The binder covers a surface of a galectin from Bursaphelenchus that is built from β-strands and the loops around them. This surface mixes exposed aromatic and other nonpolar side chains with acidic and basic ones. The binder is an 89-residue minibinder, and each round compares a variant with the best design so far. All structures and outcomes are computed predictions, and none has been tested by experiment.

Target sequence: MGHNFEYTNPQLPFSLPTAGGLDVNAVIDIRGRLDNRTSEDFVINLSDGDDIALHVKVRFERNRQNIAFNSFEKGKWKKEVTKDVKLHNNDPAHLVVRVTEKGYFILFNGSHLGDFEHRLPAKHIQQFDLMGGIRVESLKLENFPHVEGMRHY

Starting binder sequence: MIKRVRFLDSDDPELNDLLPPIARVVRRQSRRIERRTREFTVRDRDGIRYRYRNRRGGQRLEVTAPSGRVFRFRLILAPFGTLYLSRVR

Predicted complex (target, then binder):
């Protein structure tokens, strides 16, 4: 049975264990504003040890604006999927990622960016991370595993 | 104890090939990084050089590839034993 979690104005970097992996219809819902003060991209990772099943990177520099999806497998980045999106500092950012049977359904600011097929099993995902160039107002996690003694940071 | 090493970006193929040895060195030096040692250097058998410095602007790692190219990272210690390497210019 999945559980729902909600965090208001969480500190970054944010990390949460997901032992037991992510099931179909697990949802990550992030609302905030893009923030270039650290000069870092806005990033989430779904990972299993050193591997990253899904890396989402939101780039919002004046000369480079896009949202990229990738995996990190056996010590290297794999083939990046990139979607062009017009983005500026201080823009609202609403990222939604839903685990599906075939991959991840990804929305950004109401637009379906695409699907990223599973390259690594979602059931092997052990950690969710959120960091970088965003001031997060709301982080909602739906249908996530419950881990006894779990603590985010 | 550093349990995971995470790279935050690279669309550079030369750097992508260097990530496994970088992760290996960072893991071997994890106690120094966690204790915020002032500086150290490492050379591996493949001709890659690593220079770590902890200065006022934080912990940095400079990696010199066999090609002579230099890649620089900021080190960010995160919860659950995660170390991020964020590329800097």
């Amino acid at each position: 049975m999945g559980h729902n979690f909600e965090y208001t104005n969480p500190q970054l970097p944010f990390s949460l264990p997901t032992a037991g992996g992510l099931d179909v219809n697990a949802v990550i819902d992030i609302r905030g504003r893009l923030d270039n003060r650290t000069s870092e991209d806005f990033v989430i990772n779904l990972s299993d040890g050193d591997d990253i099943a899904l890396h989402v990177k939101v780039r919002f520099e004046r000369n480079r604006q896009n949202i990229a999806f990738n995996s990190f497998e056996k010590g290297k980045w794999k083939k990046e999927v990139t979607k062009d999106v017009k983005l500026h500092n201080n823009d609202p950012a609403h990222l939604v990622v839903r685990v599906t049977e075939k991959g991840y359904f990804i929305l950004f600011n109401g637009s379906h960016l695409g699907d990223f097929e599973h390259r690594l099993p979602a059931k092997h995902i052990q950690q969710f991370d959120l960091m970088g160039g965003i001031r997060v107002e709301s982080l909602k996690l739906e249908n996530f595993p419950h881990v006894e003694g779990m603590r985010h940071y | 104890m550093i349990k995971r090493v995470r790279f935050l970006d690279s669309d550079d193929p030369e750097l992508n090939d260097l990530l496994p040895p970088i992760a290996r060195v960072v893991r071997r030096q994890s106690r120094r990084i966690e204790r915020r040692t002032r500086e150290f250097t490492v050379r591996d058998r493949d001709g890659i050089r690593y220079r770590y410095r902890n200065r006022r602007g934080g912990q940095r790692l400079e990696v010199t590839a066999p090609s002579g190219r230099v890649f620089r990272f900021r080190l960010i210690l995160a919860p659950f034993g995660t170390l991020y390497l964020s590329r800097v210019r």

## Round 1: D11->W

On the computed evidence, D11->W is a loss for binding. Binder D11, in the loop after the first strand, forms a salt bridge with target R64, whereas tryptophan only grazes target E80. The large ring apparently finds too little packing to repay the lost charge pair. The starting design is kept.

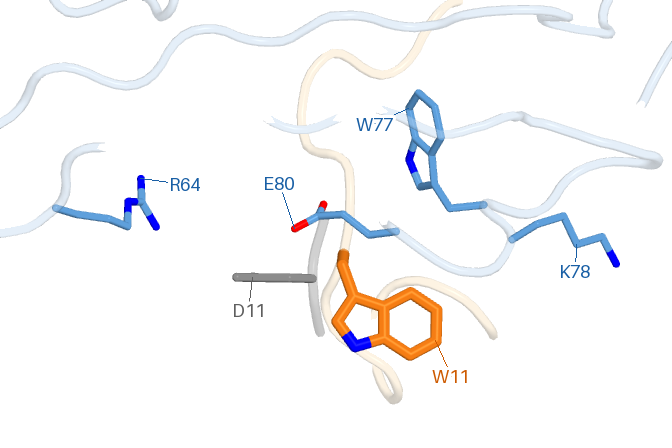
D11->W near target R64, W77, K78 and E80, with the old side chain gray, the new one orange and target residues blue. These views use one predicted model apiece and draw its polar contacts as dashes; the text goes by what most predictions agree on, which may be fewer bonds.

## Round 2: P20->L and L77->D

The binder with P20->L and L77->D is expected to bind more avidly than the best design so far. In the first helix, P20 lies against target G75 and K76, and leucine retains only G75. In the fifth strand, L77 has no stable contact, and aspartate merely brushes target P13.

Elsewhere, binder R6 gains a salt bridge to target D129, L8 packs against target V43, and Y84 hydrogen-bonds to target N45, while the links from binder R4 to target Q127 and binder D9 to target K57 lapse. The benefit may be indirect and cannot be assigned to either substitution. Both are carried forward.

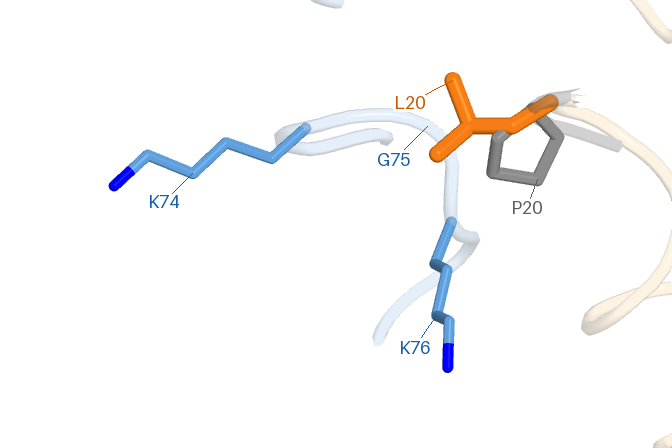
P20->L beside target K74, G75 and K76.

## Round 3: S10->T, V70->T and Y84->F

The predicted verdict on S10->T, V70->T and Y84->F is a severely impaired binder. In the sixth strand, phenylalanine preserves the packing of Y84 against target D129 and M131 but lacks the hydroxyl that bonds to target N45 and D129. Loop residue S10 touches target W77 and bonds to target E80, while threonine bonds to W77 instead. Binder position 70 stays clear of the target.

The backbone hydrogen bonds from binder L8 and D9 to target K57 and W77 also disappear. The missing hydroxyl is a plausible cause, but it is not isolated, and all three substitutions are dropped.

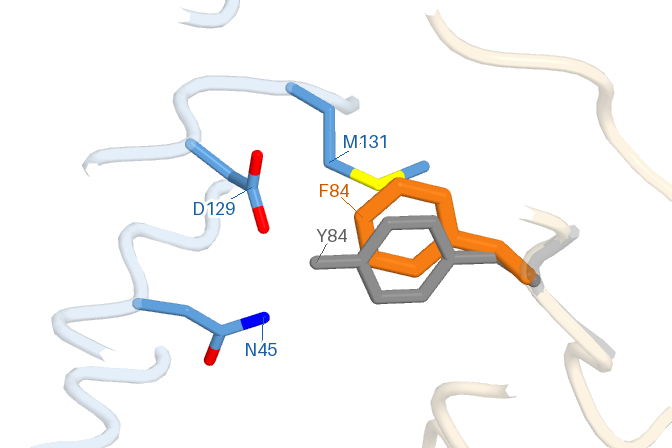
Y84->F with target N45, D129 and M131.

## Round 4: R74->E and F80->Y

With R74->E and F80->Y introduced, predicted affinity holds about steady. Binder R74, in the fifth strand, pairs with target E40 and bonds to the backbone of target T38, and glutamate does neither. At loop position 80, tyrosine keeps the packing against target S15 and P17 and adds target Y153. Binder I76 leaves target M131, and Y84 loses its hydrogen bonds. Either these contacts matter little here or the added packing offsets them. Neither substitution is kept.

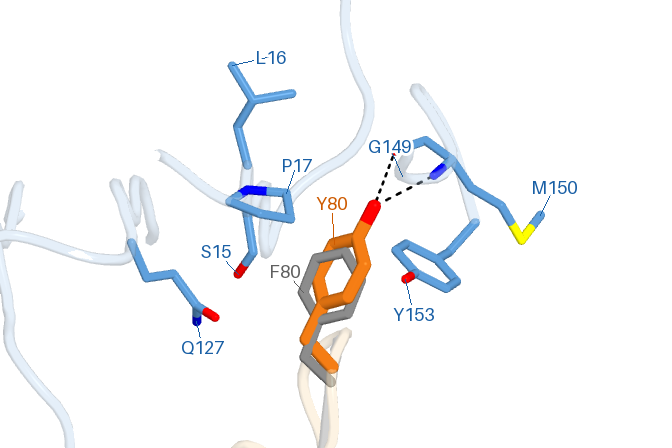
F80->Y among target S15, L16, P17, Q127, G149, M150 and Y153.

## Round 5: N16->T

With N16->T, the modelled association deteriorates sharply, and the binder can no longer be placed reliably. Binder N16, in the first helix, rests against target K76 and W77 and hydrogen-bonds to the W77 backbone. Threonine is shorter and β-branched, so it probably cannot reproduce the amide's reach and geometry. Asparagine stays.

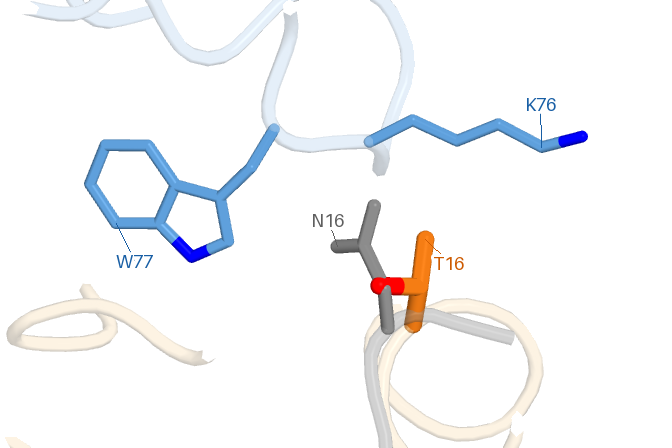
N16->T next to target K76 and W77.

## Round 6: F7->Y, D9->F and A78->L

For F7->Y, D9->F and A78->L, predicted binding falls far below that of the best design so far. Beforehand, binder F7 in the first strand packs against target F72, the D9 backbone bonds to target W77, and A78 in the fifth strand touches target P13. All three replacements are larger, so crowding is possible, but the variant's position is too uncertain to show it. None is retained.

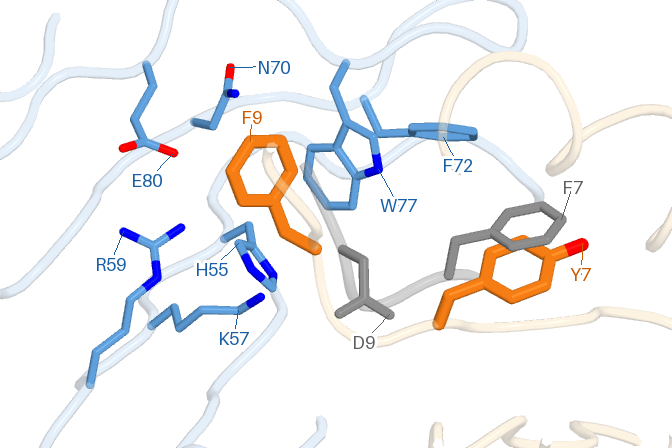
D9->F and F7->Y with target H55, K57, R59, N70, F72, W77 and E80.

## Round 7: R4->K and I76->T

Together, R4->K and I76->T amount to a large predicted loss for binding. In the first strand, R4 only skims target G49, D50 and Q127, and lysine actually adds a hydrogen bond to Q127. In the fifth strand, however, threonine gives up the packing of I76 against target M131.

Binder L8 also withdraws from target V43 and M131, and R6 loses its salt bridge to target D129. Poorer coverage of this nonpolar patch may outweigh the new hydrogen bond, although the substitutions are not separated. Both are discarded.

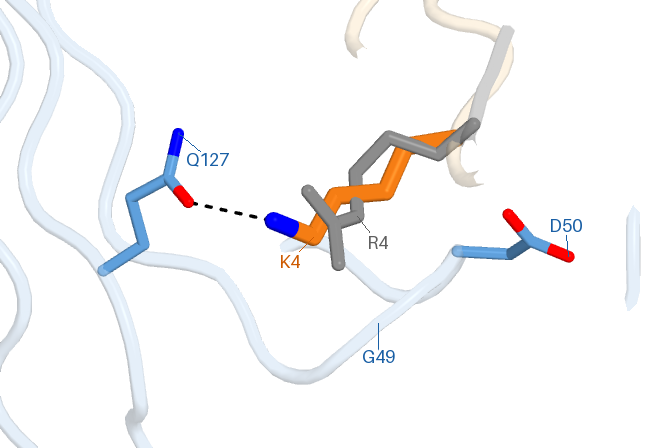
R4->K near target G49, D50 and Q127.

## Round 8: R4->G and N16->I

The binder with R4->G and N16->I is expected to bind far less avidly than the best design so far, and it has no dependable placement. Isoleucine cannot make the side-chain hydrogen bond from binder N16 to the backbone of target W77, which fits round 5. Glycine removes only light contacts but might also loosen the first strand. The pair is set aside.

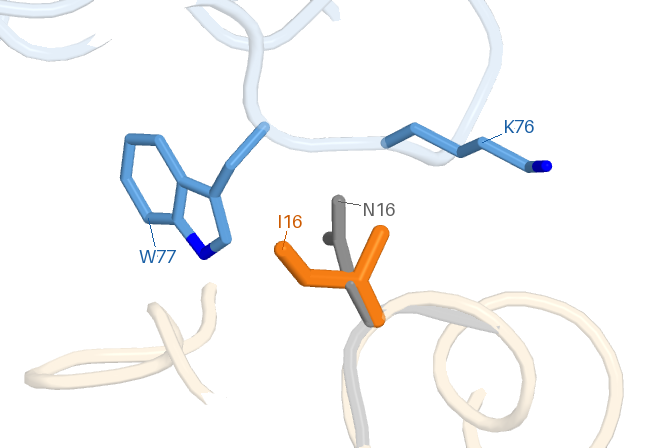
N16->I beside target K76 and W77, with the variant laid onto the earlier design's pose.

## Round 9: S10->T, L20->N and Y84->W

The predicted verdict on S10->T, L20->N and Y84->W is an improved binder. Tryptophan forgoes the hydrogen bonds of binder Y84 but extends its packing from target D129 and M131 to target P13 and V43. Binder N20 touches target G75 as leucine does, and T10 again trades a bond to target E80 for one to target W77.

Binder R4 and V5 gain hydrogen bonds to target Q127 and D50, while L8 and D9 lose their backbone bonds. Because S10->T also appears in round 3, broader coverage by the indole ring is an attractive explanation, though it is not tested alone. All three substitutions are carried forward.

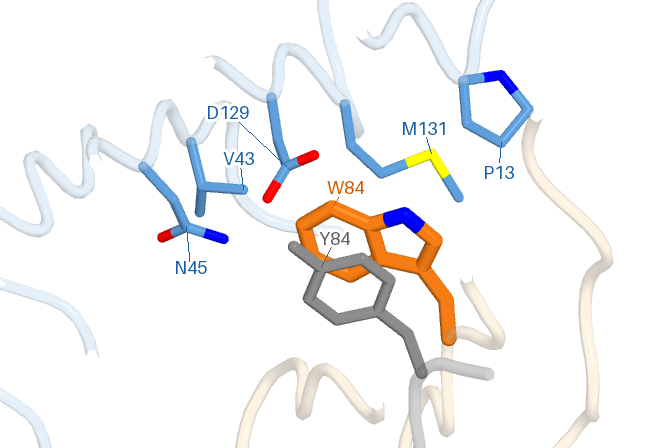
Y84->W among target P13, V43, N45, D129 and M131.

## Round 10: R4->L and F80->L

With R4->L and F80->L introduced, predicted affinity is about unchanged. Binder L4 stays against target G49 but loses the arginine's contacts with target Q127. Binder L80 keeps target S15 and P17, exchanging M150 for L16 and Q127. Elsewhere, binder R89 gains a salt bridge to target E61, and V5 loses its bond to target D50. Both positions seem to accept an aliphatic side chain, at least together, but the substitutions are not adopted.

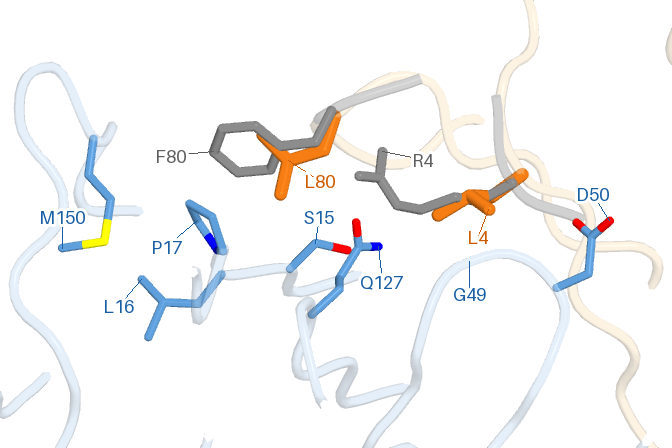
F80->L and R4->L with target S15, L16, P17, G49, D50, Q127 and M150.

## Round 11: R6->K, R74->F and F80->Y

With R6->K, R74->F and F80->Y, the modelled association weakens greatly and yields no trustworthy arrangement. Binder R6, in the first strand, bonds to target S47 and the G49 backbone while pairing with target D129. Lysine keeps the charge but lacks the branched guanidinium group that can serve several partners at once. Round 4 tolerates both F80->Y and loss of the salt bridge from binder R74 to target E40, so suspicion falls on R6->K, without proof. None is kept.

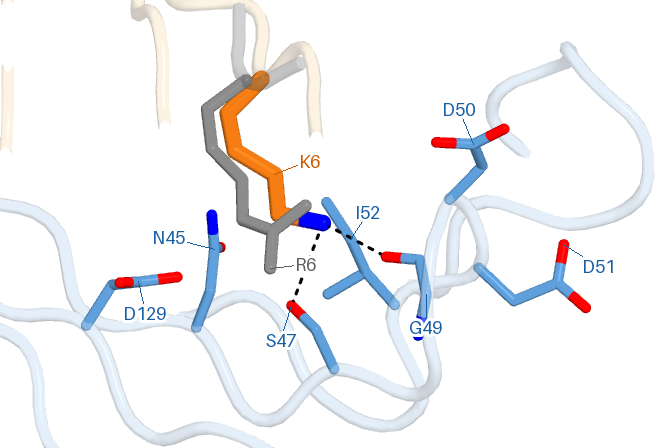
R6->K near target N45, S47, G49, D50, D51, I52 and D129.

## Round 12: W84->F

For W84->F, predicted binding drops steeply relative to the best design so far, leaving the complex poorly defined. Binder W84 spans target P13, V43, D129 and M131. Phenylalanine offers neither the breadth of tryptophan nor the hydroxyl of tyrosine, which may explain its showing both here and in round 3. Tryptophan remains.

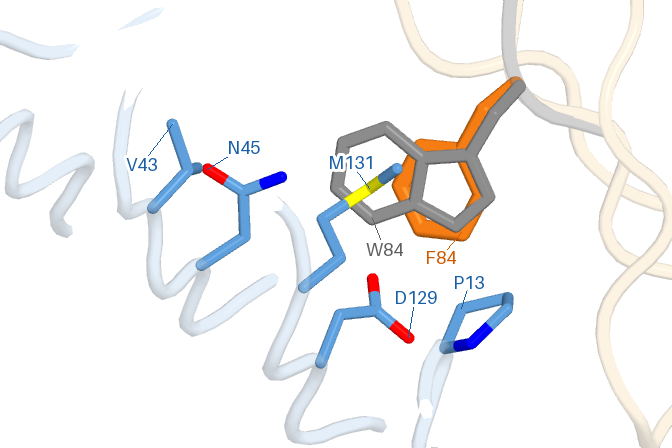
W84->F with target P13, V43, N45, D129 and M131.

## Round 13: R27->E and A78->P

As modelled, R27->E with A78->P is a major loss for binding, and no reliable docking emerges. Binder R27, in the first helix, forms a salt bridge with target D50, which glutamate would tend to repel. Proline replaces the alanine lying against target P13 and could distort the fifth strand. Either change might be responsible, and both are dropped.

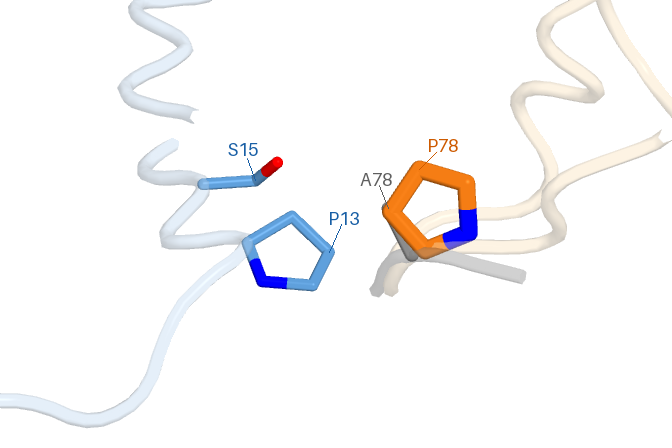
A78->P beside target P13 and S15.

## Round 14: D9->A

The binder with D9->A is expected to bind much less avidly than the best design so far, and its placement becomes uncertain. The contacts do not explain this, since binder D9 sits near the like-charged target D41 and alanine should relieve the repulsion. Aspartate may instead help to shape the binder's loop. It is retained.

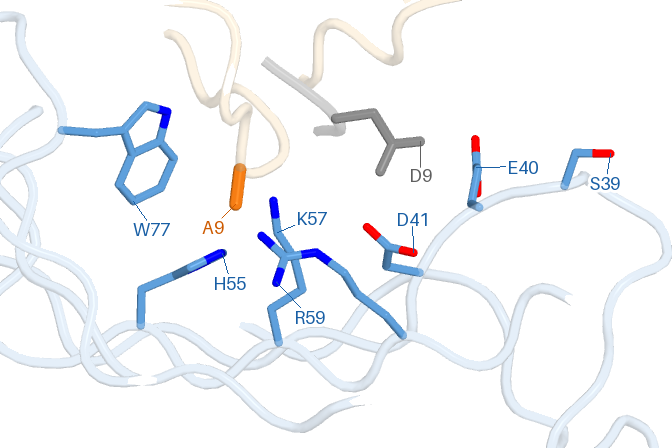
D9->A near target S39, E40, D41, H55, K57, R59 and W77, with the variant laid onto the earlier design's pose.

## Round 15: R6->E, N16->P and L19->F

The predicted verdict on R6->E, N16->P and L19->F is a greatly impaired binder with no well-defined position. Glutamate replaces the arginine that pairs with target D129, setting acid against acid. Proline removes the amide that bonds to target W77 and may disturb the first helix. These liabilities obscure any effect of enlarging binder L19, which packs against target F72. The set is discarded.

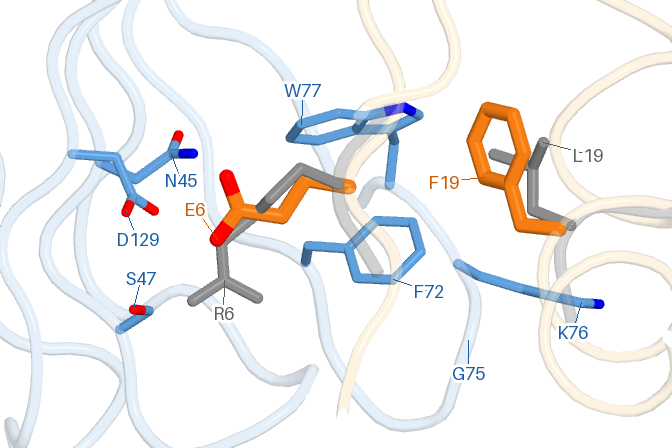
R6->E and L19->F with target N45, S47, F72, G75, K76, W77 and D129, the variant laid onto the earlier design's pose.

## Round 16: L8->V, D17->S and P79->S

With L8->V, D17->S and P79->S introduced, predicted affinity falls sharply, and the model cannot settle on a complex. Valine shortens the loop side chain that reaches target E40 and V43. Serine at helix position 17 removes the charge that pairs with target K76. Binder P79 only brushes target P13 and S15 but may stiffen the end of its strand. The contributions cannot be separated, and none of the three is kept.

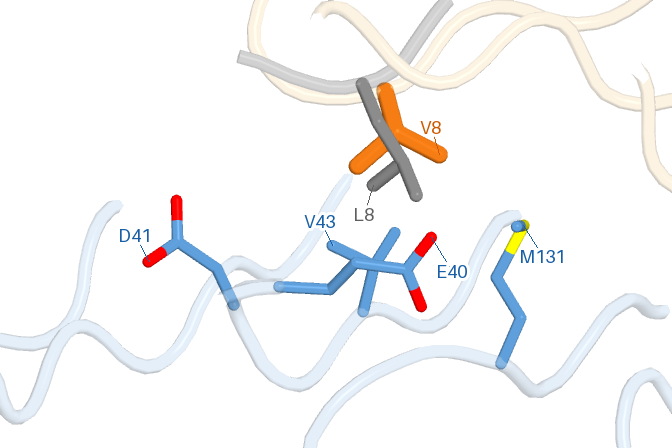
L8->V among target E40, D41, V43 and M131.

## Round 17: R6->Y and R74->Y

With R6->Y and R74->Y, the modelled association deteriorates. Binder Y6 packs against target N45, S47, I52 and D129 and hydrogen-bonds to S47 and D129, but loses the arginine's salt bridge and its bond to the target G49 backbone. Binder Y74 abandons target E40.

Binder D9 gains a salt bridge to target K57, while W84 slips off target P13. Tyrosine seems to be only a partial stand-in at position 6, though the second substitution may share the cost. Both arginines stay.

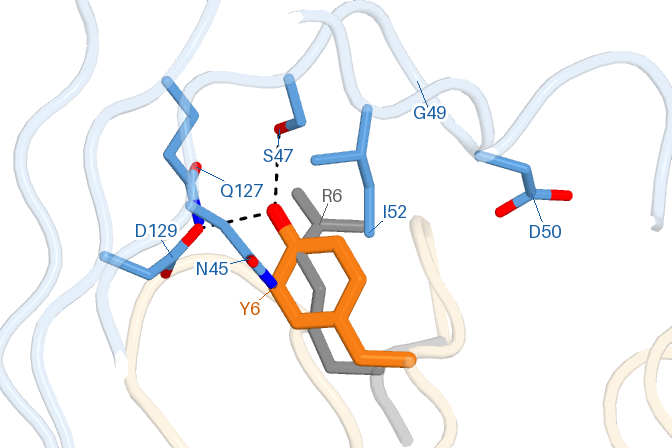
R6->Y with target N45, S47, G49, D50, I52, Q127 and D129.

## Round 18: L19->N

For L19->N, predicted binding improves relative to the best design so far. In the first helix, L19 packs against target F72. Asparagine preserves that contact, adds target G75 and hydrogen-bonds to the G75 backbone, so a small amide appears well suited to this exposed loop.

Binder L8 also regains its backbone bond to target K57, T10 switches its hydrogen bonding from target W77 to K57 and R59, and D9 is no longer close to target D41. Binder N20 ceases to pack against target G75. The substitution is carried forward.

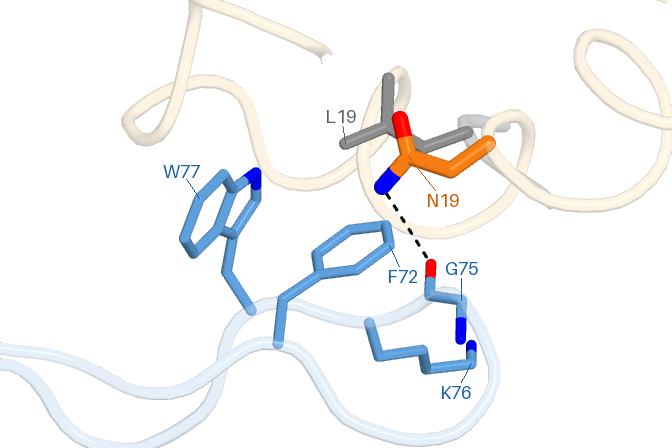
L19->N beside target F72, G75, K76 and W77.

## The final design and what the target favors

The best design overall is the round 18 variant, which differs from the start by S10->T, L19->N, P20->N, L77->D and Y84->W. It is predicted to bind far better than the starting design, and its interface is modelled with confidence.

Final binder sequence: MIKRVRFLDTDDPELNDLNNPIARVVRRQSRRIERRTREFTVRDRDGIRYRYRNRRGGQRLEVTAPSGRVFRFRLIDAPFGTLWLSRVR

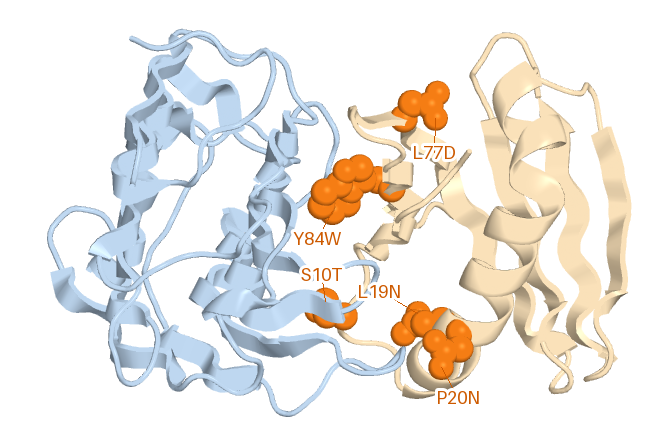
The final complex, with the target pale blue, the binder pale orange and side chains that differ from the start shown as orange spheres.

The predictions favor a broad aromatic side chain at binder position 84, with tryptophan covering target P13, V43, D129 and M131, supported by nonpolar binder L8 and I76. Along the target loop from K74 to W77, they favor amides that bond to the backbone. Single substitutions support asparagine at binder positions 16 and 19, and N20 reaches target K74 in the final model. They also favor keeping binder D9, although its contacts do not show why.

Among the charged contacts, binder D11 pairs with target R59 and R64, and arginine at position 6 engages target S47, G49 and D129. The evidence for R6 comes only from combined substitutions, as it does for binder D17 and R27, which pair with target K76 and D50. Binder positions 4, 74 and 80 appear more forgiving in some combinations.

The clearest changes to avoid, according to the predictions, are phenylalanine at binder position 84, β-branched residues at 16, alanine at 9 and tryptophan at 11. Placing acidic side chains opposite target D50 or D129 also looks unfavorable, though less certainly.